Student: How does a small helical protein hold a surface that is greasy along its middle and studded with charges around it? The target here is the ArnR1-like winged helix-turn-helix domain-containing protein from Candidatus Thermoplasmatota, and the binder is an 86-residue minibinder.
Target sequence: MKKKRSKSRVVFDVLSIIAQEDKCTVSIILRRANVSYSVFKEIEENLKKKNLIEVKTNGGKSIYKITKDGKEFLKEWRKFKRLMELYGLEP
Starting binder sequence: DEEFERWLREELREEFERLLRKFQERIRSLEEELERPGVSGEEAEEIEREIAETRRQIIELIAAFEKMMRILFGRDRERERERRRS

Modelled complex:
Amino acid sequence: MKKKRSKSRVVFDVLSIIAQEDKCTVSIILRRANVSYSVFKEIEENLKKKNLIEVKTNGGKSIYKITKDGKEFLKEWRKFKRLMELYGLEP
Amino acid sequence: DEEFERWLREELREEFERLLRKFQERIRSLEEELERPGVSGEEAEEIEREIAETRRQIIELIAAFEKMMRILFGRDRERERERRRS
Repeated sequence: MKKKRSKSRVVFDVLSIIAQEDKCTVSIILRRANVSYSVFKEIEENLKKKNLIEVKTNGGKSIYKITKDGKEFLKEWRKFKRLMELYGLEP
Repeated sequence: DEEFERWLREELREEFERLLRKFQERIRSLEEELERPGVSGEEAEEIEREIAETRRQIIELIAAFEKMMRILFGRDRERERERRRS
């Protein structure tokens, strides 16, 4: 039986990948986060709206970067996730 | 997009509440151990250190959750205050 990730875990994974990759593309995100294009576009739209990521598009190619707010958000979220793991609450 | 924000807020709040309950249960359990007959001074000191550490973890958890909520939603509140002032 495959274990389904929570909604917050999917968003956490996407944001983490964007923070890690030097030249983060859509294809990198889809592969590493294991998400469909439609799910990613919903997440992308909201992360941009909240200024957690920025996207630069040149000639149809999009490069994703995490913002200062995004880094700060992820830092706090990692603390939260580590505590969840310590108490066995994280799937 | 308002659905996404509600979705994430609710999920993060649920996770926060579950973890907070676990910390509170741990403190309650440790306090019961501390009141057990025959507890040595050394045992009591260790139990008190564990209670203090768990209380620090609660403070960190609350602070982290509040920062996350401010980053996600605090700007809208700040902009609304500025609009009303002008």

Tutor: Structures and binding effects alike are computed here; none has been measured. On the target, F73, W77, F80, L83 and Y87 form the greasy stretch. Lysines such as K7, K49, K50 and K81 lie around it, along with acids D69, E72 and E76. The starting binder lays two helices there: F4 to R26 contribute from the first, Q57 to R75 from the second. It is the first current lead, and each step is judged against the lead of the moment.

Student: The first step is E15D/L61R. Binder E15 hydrogen-bonds to target S8, pairs with K81 and touches F80 and M84, while L61 rests on F80 and L83. What happens?

Tutor: The pair is expected to reduce affinity by a large margin, so the lead stands. D15 keeps F80 and M84 but loses S8 and K81; R61 keeps only L83. Probably a charged arginine suits this greasy spot poorly, though the shorter acid may also contribute.

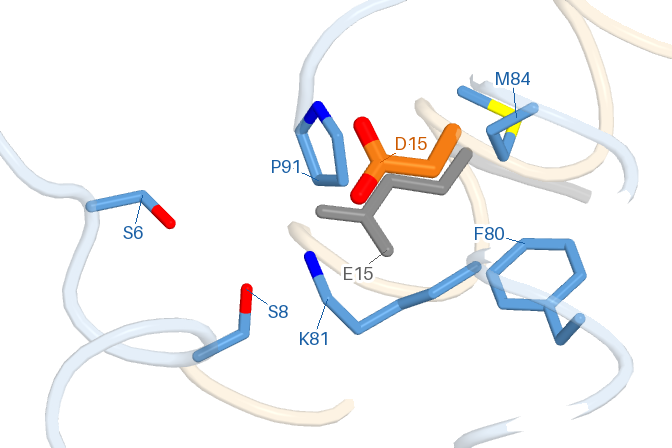
E15D in close-up, with the old side chain gray, the new one orange and target residues including F80, K81 and M84 blue. Each close-up shows one of several predicted models, with close polar atoms joined by dashes; the text counts only contacts that most of the models share.

Student: Next comes E5Q/F23W. E5 forms a salt bridge with target K50, and F23 sits against L83 and Y87.

Tutor: This one is disfavored by the calculation, and the lead stays. W23 keeps both neighbors and adds a hydrogen bond to Y87. Q5 still touches K50 but, being neutral, can't pair with its charge, which may be the cost.

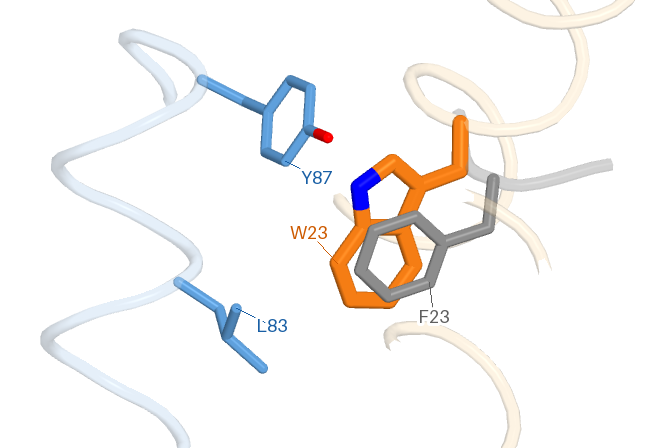
F23W beside target residues L83 and Y87.

Student: Then F4N/L72K. F4 covers V11 and N46; L72 covers F73, and its backbone hydrogen-bonds to K50.

Tutor: The combination is computed to be strongly unfavorable and is dropped. The model finds no dependable placement for either new side chain, so there are no new contacts to read. A plausible reason is that both mutations replace greasy side chains with polar ones, and K72 also brings positive charge near K50.

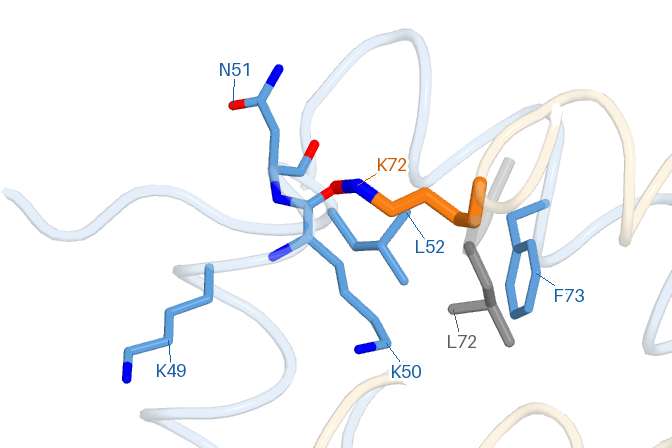
L72K and the target residues around it, including K50, L52 and F73.

Student: Now W7Y/E15H/I71F. W7 lies on K7, E15 has the contacts we've discussed, and I71 touches E72 and F73.

Tutor: The prediction barely moves, and none of the three is carried forward. Y7 keeps K7. H15 loses S8 and K81 but reaches P91, while F71 adds L52 and D69. Perhaps the larger ring at 71 offsets the polar contacts lost at 15.

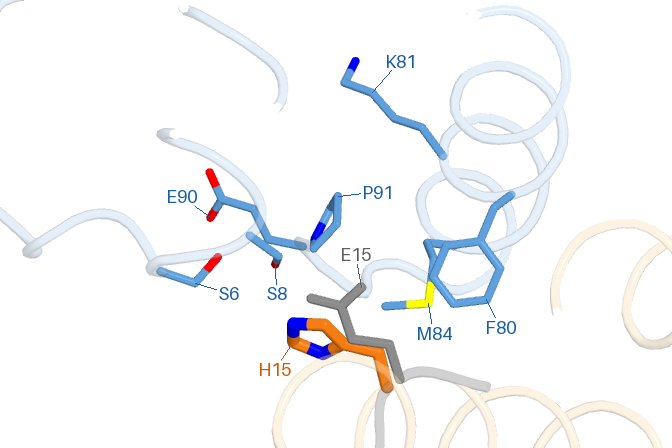
E15H with target residues S8, F80, K81, M84 and P91 among those drawn.

Student: What about L8E/M68F? L8 rests on W77, and M68 fits among F73, E76 and W77.

Tutor: The modelled interface deteriorates badly, so the lead is unchanged. Neither new residue has a trustworthy position. Placing an acid where leucine met a tryptophan is a likely problem, but M68F can't be cleared of blame.

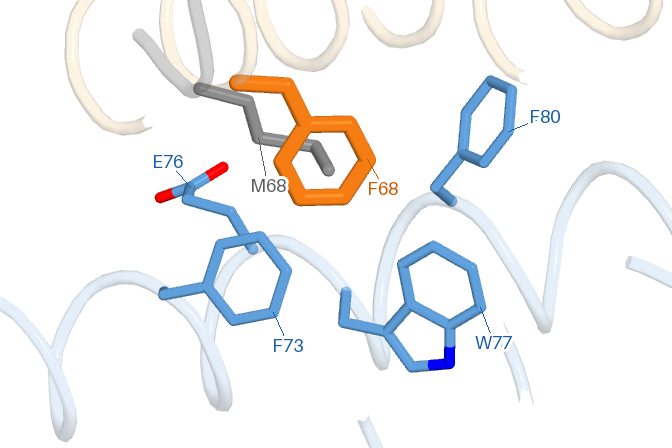
M68F near target residues F73, E76, W77 and F80.

Student: The next step is F4S/R75D. F4 still covers V11 and N46, and R75 pairs with the acid D69.

Tutor: It is computed to be neutral, and the lead keeps F4 and R75. S4 swaps the greasy contacts for a hydrogen bond to E42, and D75 has no steady partner. Elsewhere, K67 gains a salt bridge with E72, which may help balance the losses.

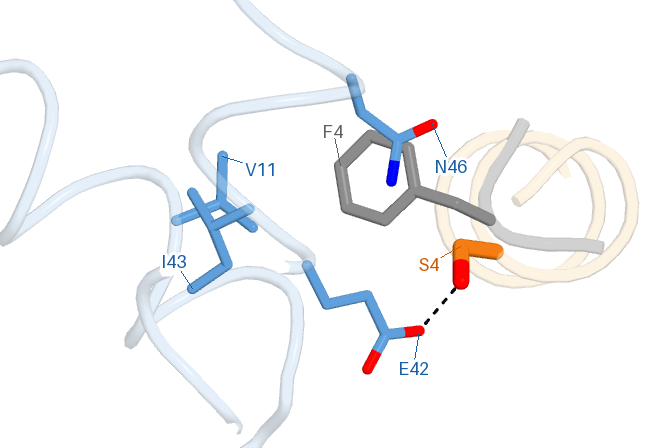
F4S and target residues V11, E42, I43 and N46.

Student: F23W returns, this time as F16L/F23W. F16 touches F80.

Tutor: No real change is expected, and the lead stays put. L16 still meets F80, and W23 again touches L83 and Y87 with a hydrogen bond to Y87. Both replacements remain greasy, which probably explains the tolerance. It also suggests that F23W alone needn't account for the earlier loss with E5Q.

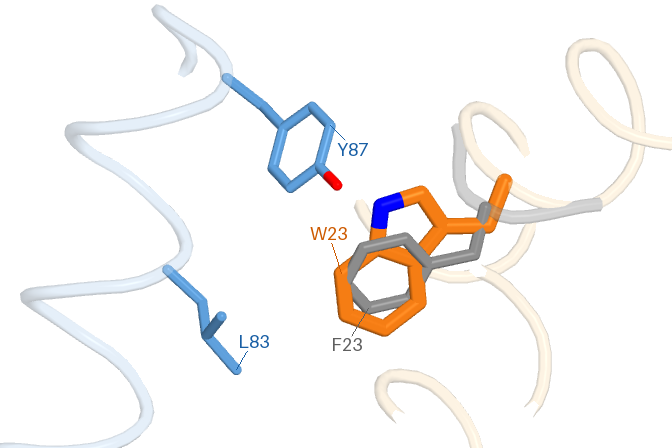
F23W in a second pairing, shown with target residues L83 and Y87.

Student: Then F4Q/M68F/L72Y, which alters three residues that touch the target: F4 on V11 and N46, M68 around W77, and L72 on F73.

Tutor: It is expected to be a much weaker binder, and the lead remains. All three new side chains are placed without confidence, so the contacts can't divide the blame. Changing three contact residues together may simply disturb the packing too much.

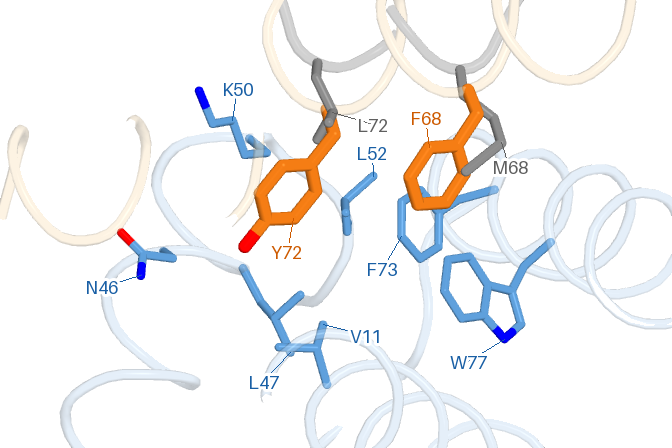
L72Y and M68F with target residues including V11, N46, K50, F73 and W77.

Student: D1A/R18K looks gentler. D1 only grazes K49, and the R18 side chain hydrogen-bonds to the backbone of L89.

Tutor: The calculation sees almost no difference, and neither mutation is kept. A1 grazes E45 and N46, while K18 has only slight contact with L89. These positions seem to sit at the edge, where little depends on them.

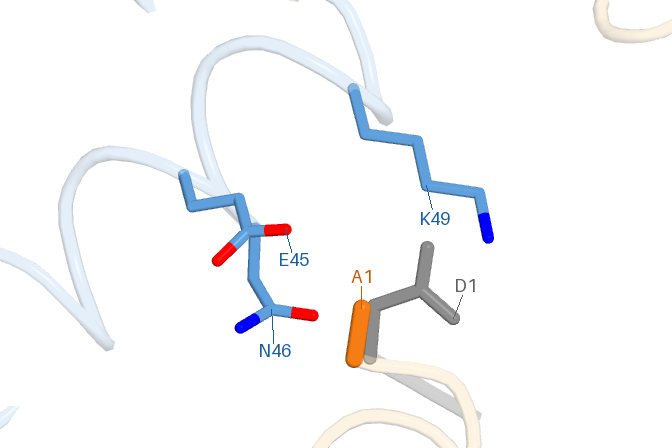
D1A and target residues E45, N46 and K49.

Student: How about F4G/L19W? F4 is on V11 and N46, and L19 touches L83, M84, Y87 and L89.

Tutor: This pair is expected to reduce affinity, so the lead holds. G4 scarcely reaches N46, and W19 keeps M84 and L89 but misses L83 and Y87. Glycine has no side chain to cover the surface, and the bulky tryptophan may fit its site less well.

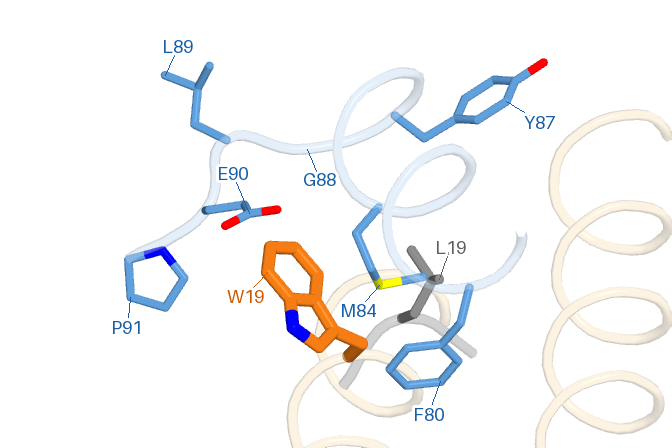
L19W among target residues including M84, Y87 and L89.

Student: A64W/L72Y next. A64 scarcely meets E76; L72 has F73 and its backbone bond to K50.

Tutor: The modelled interface is far worse, and the lead stays, even though contacts are gained. W64 reaches E76, K79 and F80, and Y72 touches K50, L52 and F73 with a hydrogen bond to N46. The gains don't explain the result; two larger side chains on one helix may crowd it.

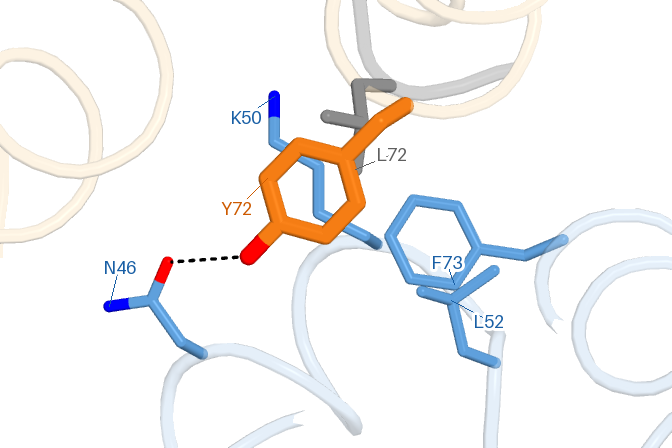
L72Y with target residues N46, K50, L52 and F73.

Student: Now E11Y/L12S. E11 touches S8 and its side chain hydrogen-bonds to that residue's backbone, while L12 rests on W77.

Tutor: It is computed to be unfavorable, and both original residues remain. Y11 finds no steady partner, and S12 only brushes W77 and F80. Serine is small and polar, so it probably covers the tryptophan poorly.

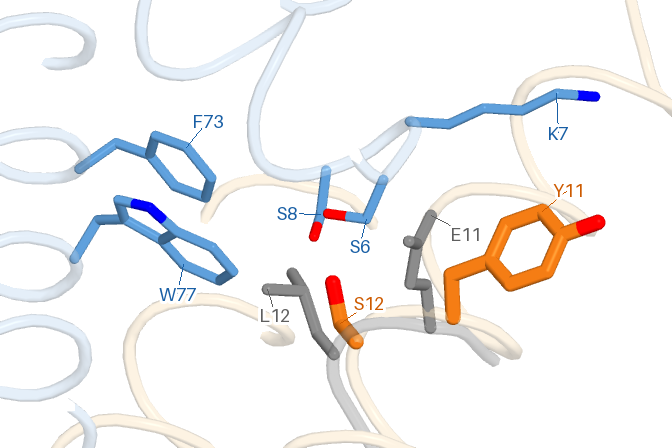
E11Y and L12S near target residues S6, K7, S8, F73 and W77.

Student: And F23L/A64K/M68Y? F23 meets L83 and Y87, A64 grazes E76, and M68 sits by F73, E76 and W77.

Tutor: Another large predicted loss, with the lead unchanged. No new side chain has a reliable position. Tyrosine's size and polarity may suit the methionine's site badly, but the other two mutations could share the blame.

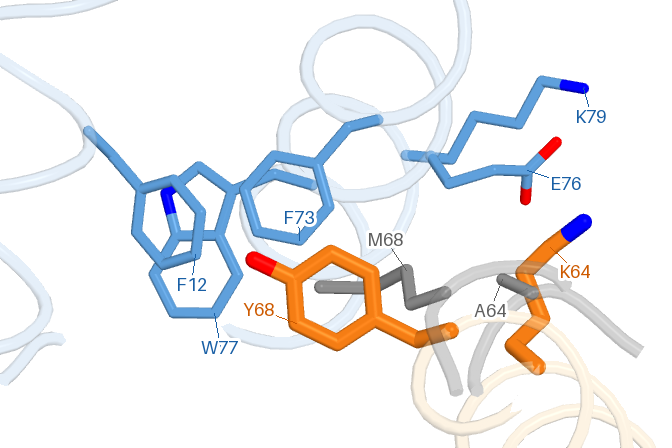
M68Y and A64K with target residues F12, F73, E76, W77 and K79.

Student: Then L19T/Q57Y. L19 touches L83, M84, Y87 and L89, and Q57 hydrogen-bonds to Y87.

Tutor: The pair is expected to enhance affinity greatly, and it becomes the current lead. T19 keeps only M84, but Y57 now covers L83, L86 and Y87. An aromatic ring suits that greasy group, so Y57 is the likelier source of the gain, though the two weren't separated.

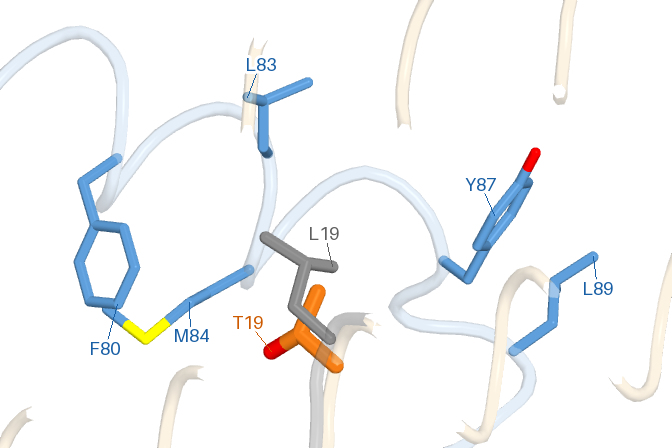
L19T and the target residues F80, L83, M84, Y87 and L89.

Student: From that lead, W7Q/E15D. W7 lies on K7; E15 now touches F80 and M84 without its partner K81.

Tutor: It is favored by the calculation, and both mutations are carried forward. Q7 adds a hydrogen bond to K7, while D15 holds the same two neighbors as before. A polar side chain probably suits a lysine better than tryptophan does. E15D also appeared in the first step's large loss, which makes L61R more suspect there.

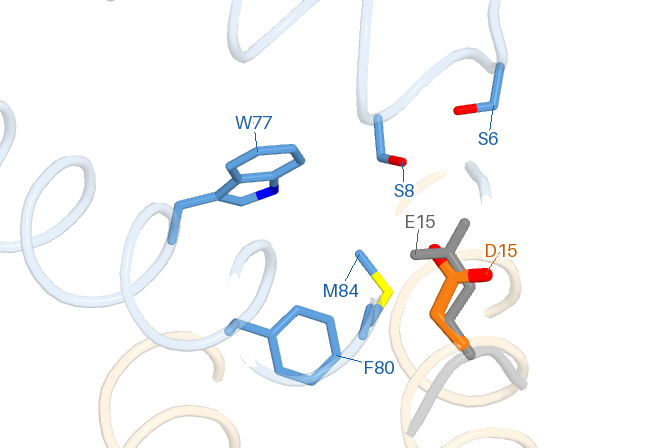
E15D in the newer lead, with target residues S6, S8, W77, F80 and M84.

Student: Next is L8Y/A64V/G74R. In this lead L8 touches S8, A64 barely meets its neighbors, and G74 has no steady contact.

Tutor: The modelled interface improves, and all three join the lead. Y8 reaches K7, S8, V11, F12 and N46, with a hydrogen bond to N46. V64 settles on E76, K79 and F80, and R74 pairs with D69 and E72. Each new side chain is larger and finds matching partners, but their shares of the gain are unknown.

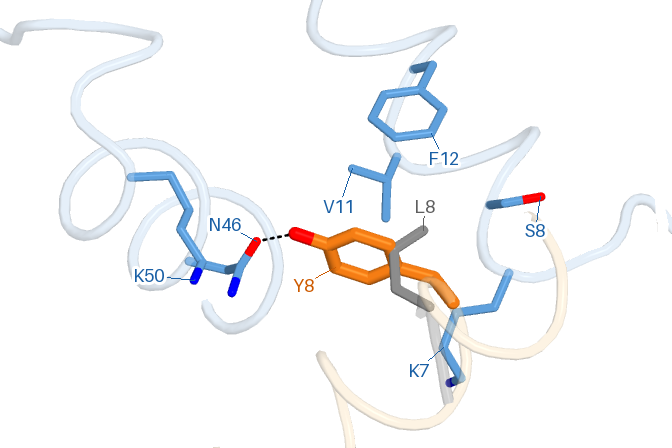
L8Y and target residues K7, S8, V11, F12, N46 and K50.

Student: E5L/R26Q/F65L, then. E5 pairs with K50, R26 lies on Y87, and F65 meets F80.

Tutor: This is expected to be a weaker binder, so the lead stays. L5 and Q26 keep their neighbors, but L5 can't form the salt bridge, and L65 has no steady contact with the target. The lost charge pairing and the lost ring both look costly.

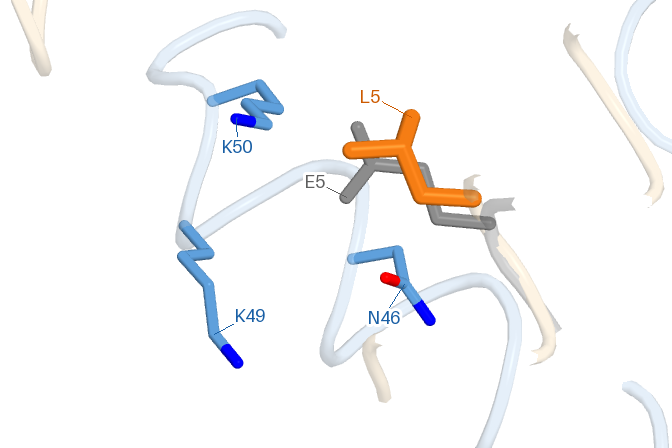
E5L with target residues N46, K49 and K50.

Student: What of Q7E/E11A/I71K? Q7 hydrogen-bonds to K7, E11 hydrogen-bonds to S6, K7 and S8, and I71 touches D69, E72 and F73.

Tutor: It is strongly disfavored by the calculation and goes no further. E7 and K71 gain salt bridges, with K7 and E72, yet A11 loses every hydrogen bond. That loss is the clearest candidate, since alanine has no polar group to replace them.

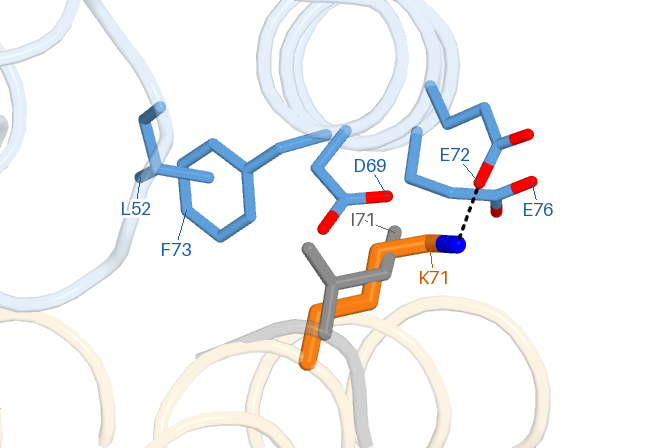
I71K beside target residues L52, D69, E72, F73 and E76.

Student: And R18D/T54A? R18 grazes E90 and P91, and T54 hydrogen-bonds to Y87.

Tutor: The prediction is essentially flat, and the lead is kept as it is. D18 has no steady contact, and A54 only brushes Y87. Other binder residues still hold Y87, which may be why losing one bond matters little.

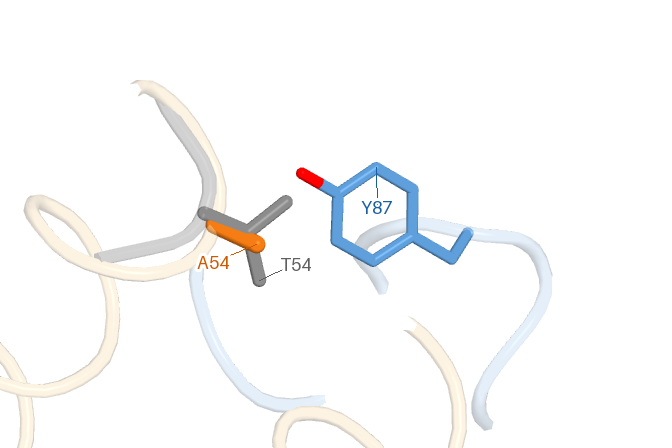
T54A next to target residue Y87.

Student: Which design comes out ahead overall?

Tutor: The lead set by L8Y/A64V/G74R, which also carries L19T/Q57Y and W7Q/E15D. It is expected to be a far stronger binder than the starting design.
Final binder sequence: DEEFERQYREELREDFERTLRKFQERIRSLEEELERPGVSGEEAEEIEREIAETRRYIIELIAVFEKMMRILFRRDRERERERRRS

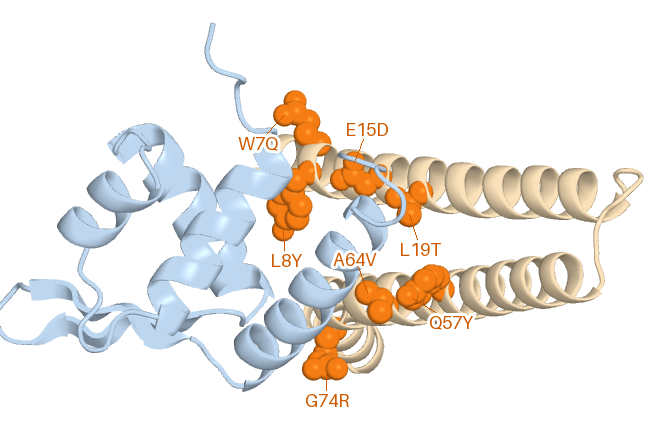
The whole final complex, with the target pale blue, the binder pale orange and the side chains that differ from the start as orange spheres.

Student: So what does this target want from a binder?

Tutor: The predictions favor greasy side chains along the middle: L12, F16, F23, L61, F65, M68 and L72 facing F73, W77, F80, L83 and Y87. L72 and M68 look least forgiving, since every step that changed either lost heavily, though always in company. F16L and F23W were tolerated together. An aromatic at 57 appears to suit L83, L86 and Y87, and tyrosine at 8 seems to suit the patch around V11, F12 and N46, where glutamate came with a large loss.

Around that core, the predictions favor matching the charges. Keep an acid at 5 for K50, since both replacements came with losses, and keep E11 for its hydrogen bonds near S8. Glutamine at 7 looks good against K7, and arginine at 74 against D69 and E72. The edge positions 1, 18 and 54 seem free to vary. What to avoid is charge at 61, small or polar replacements at 12, and several changes to core residues at once. Most mutations arrived in groups, so these are leanings to test one at a time.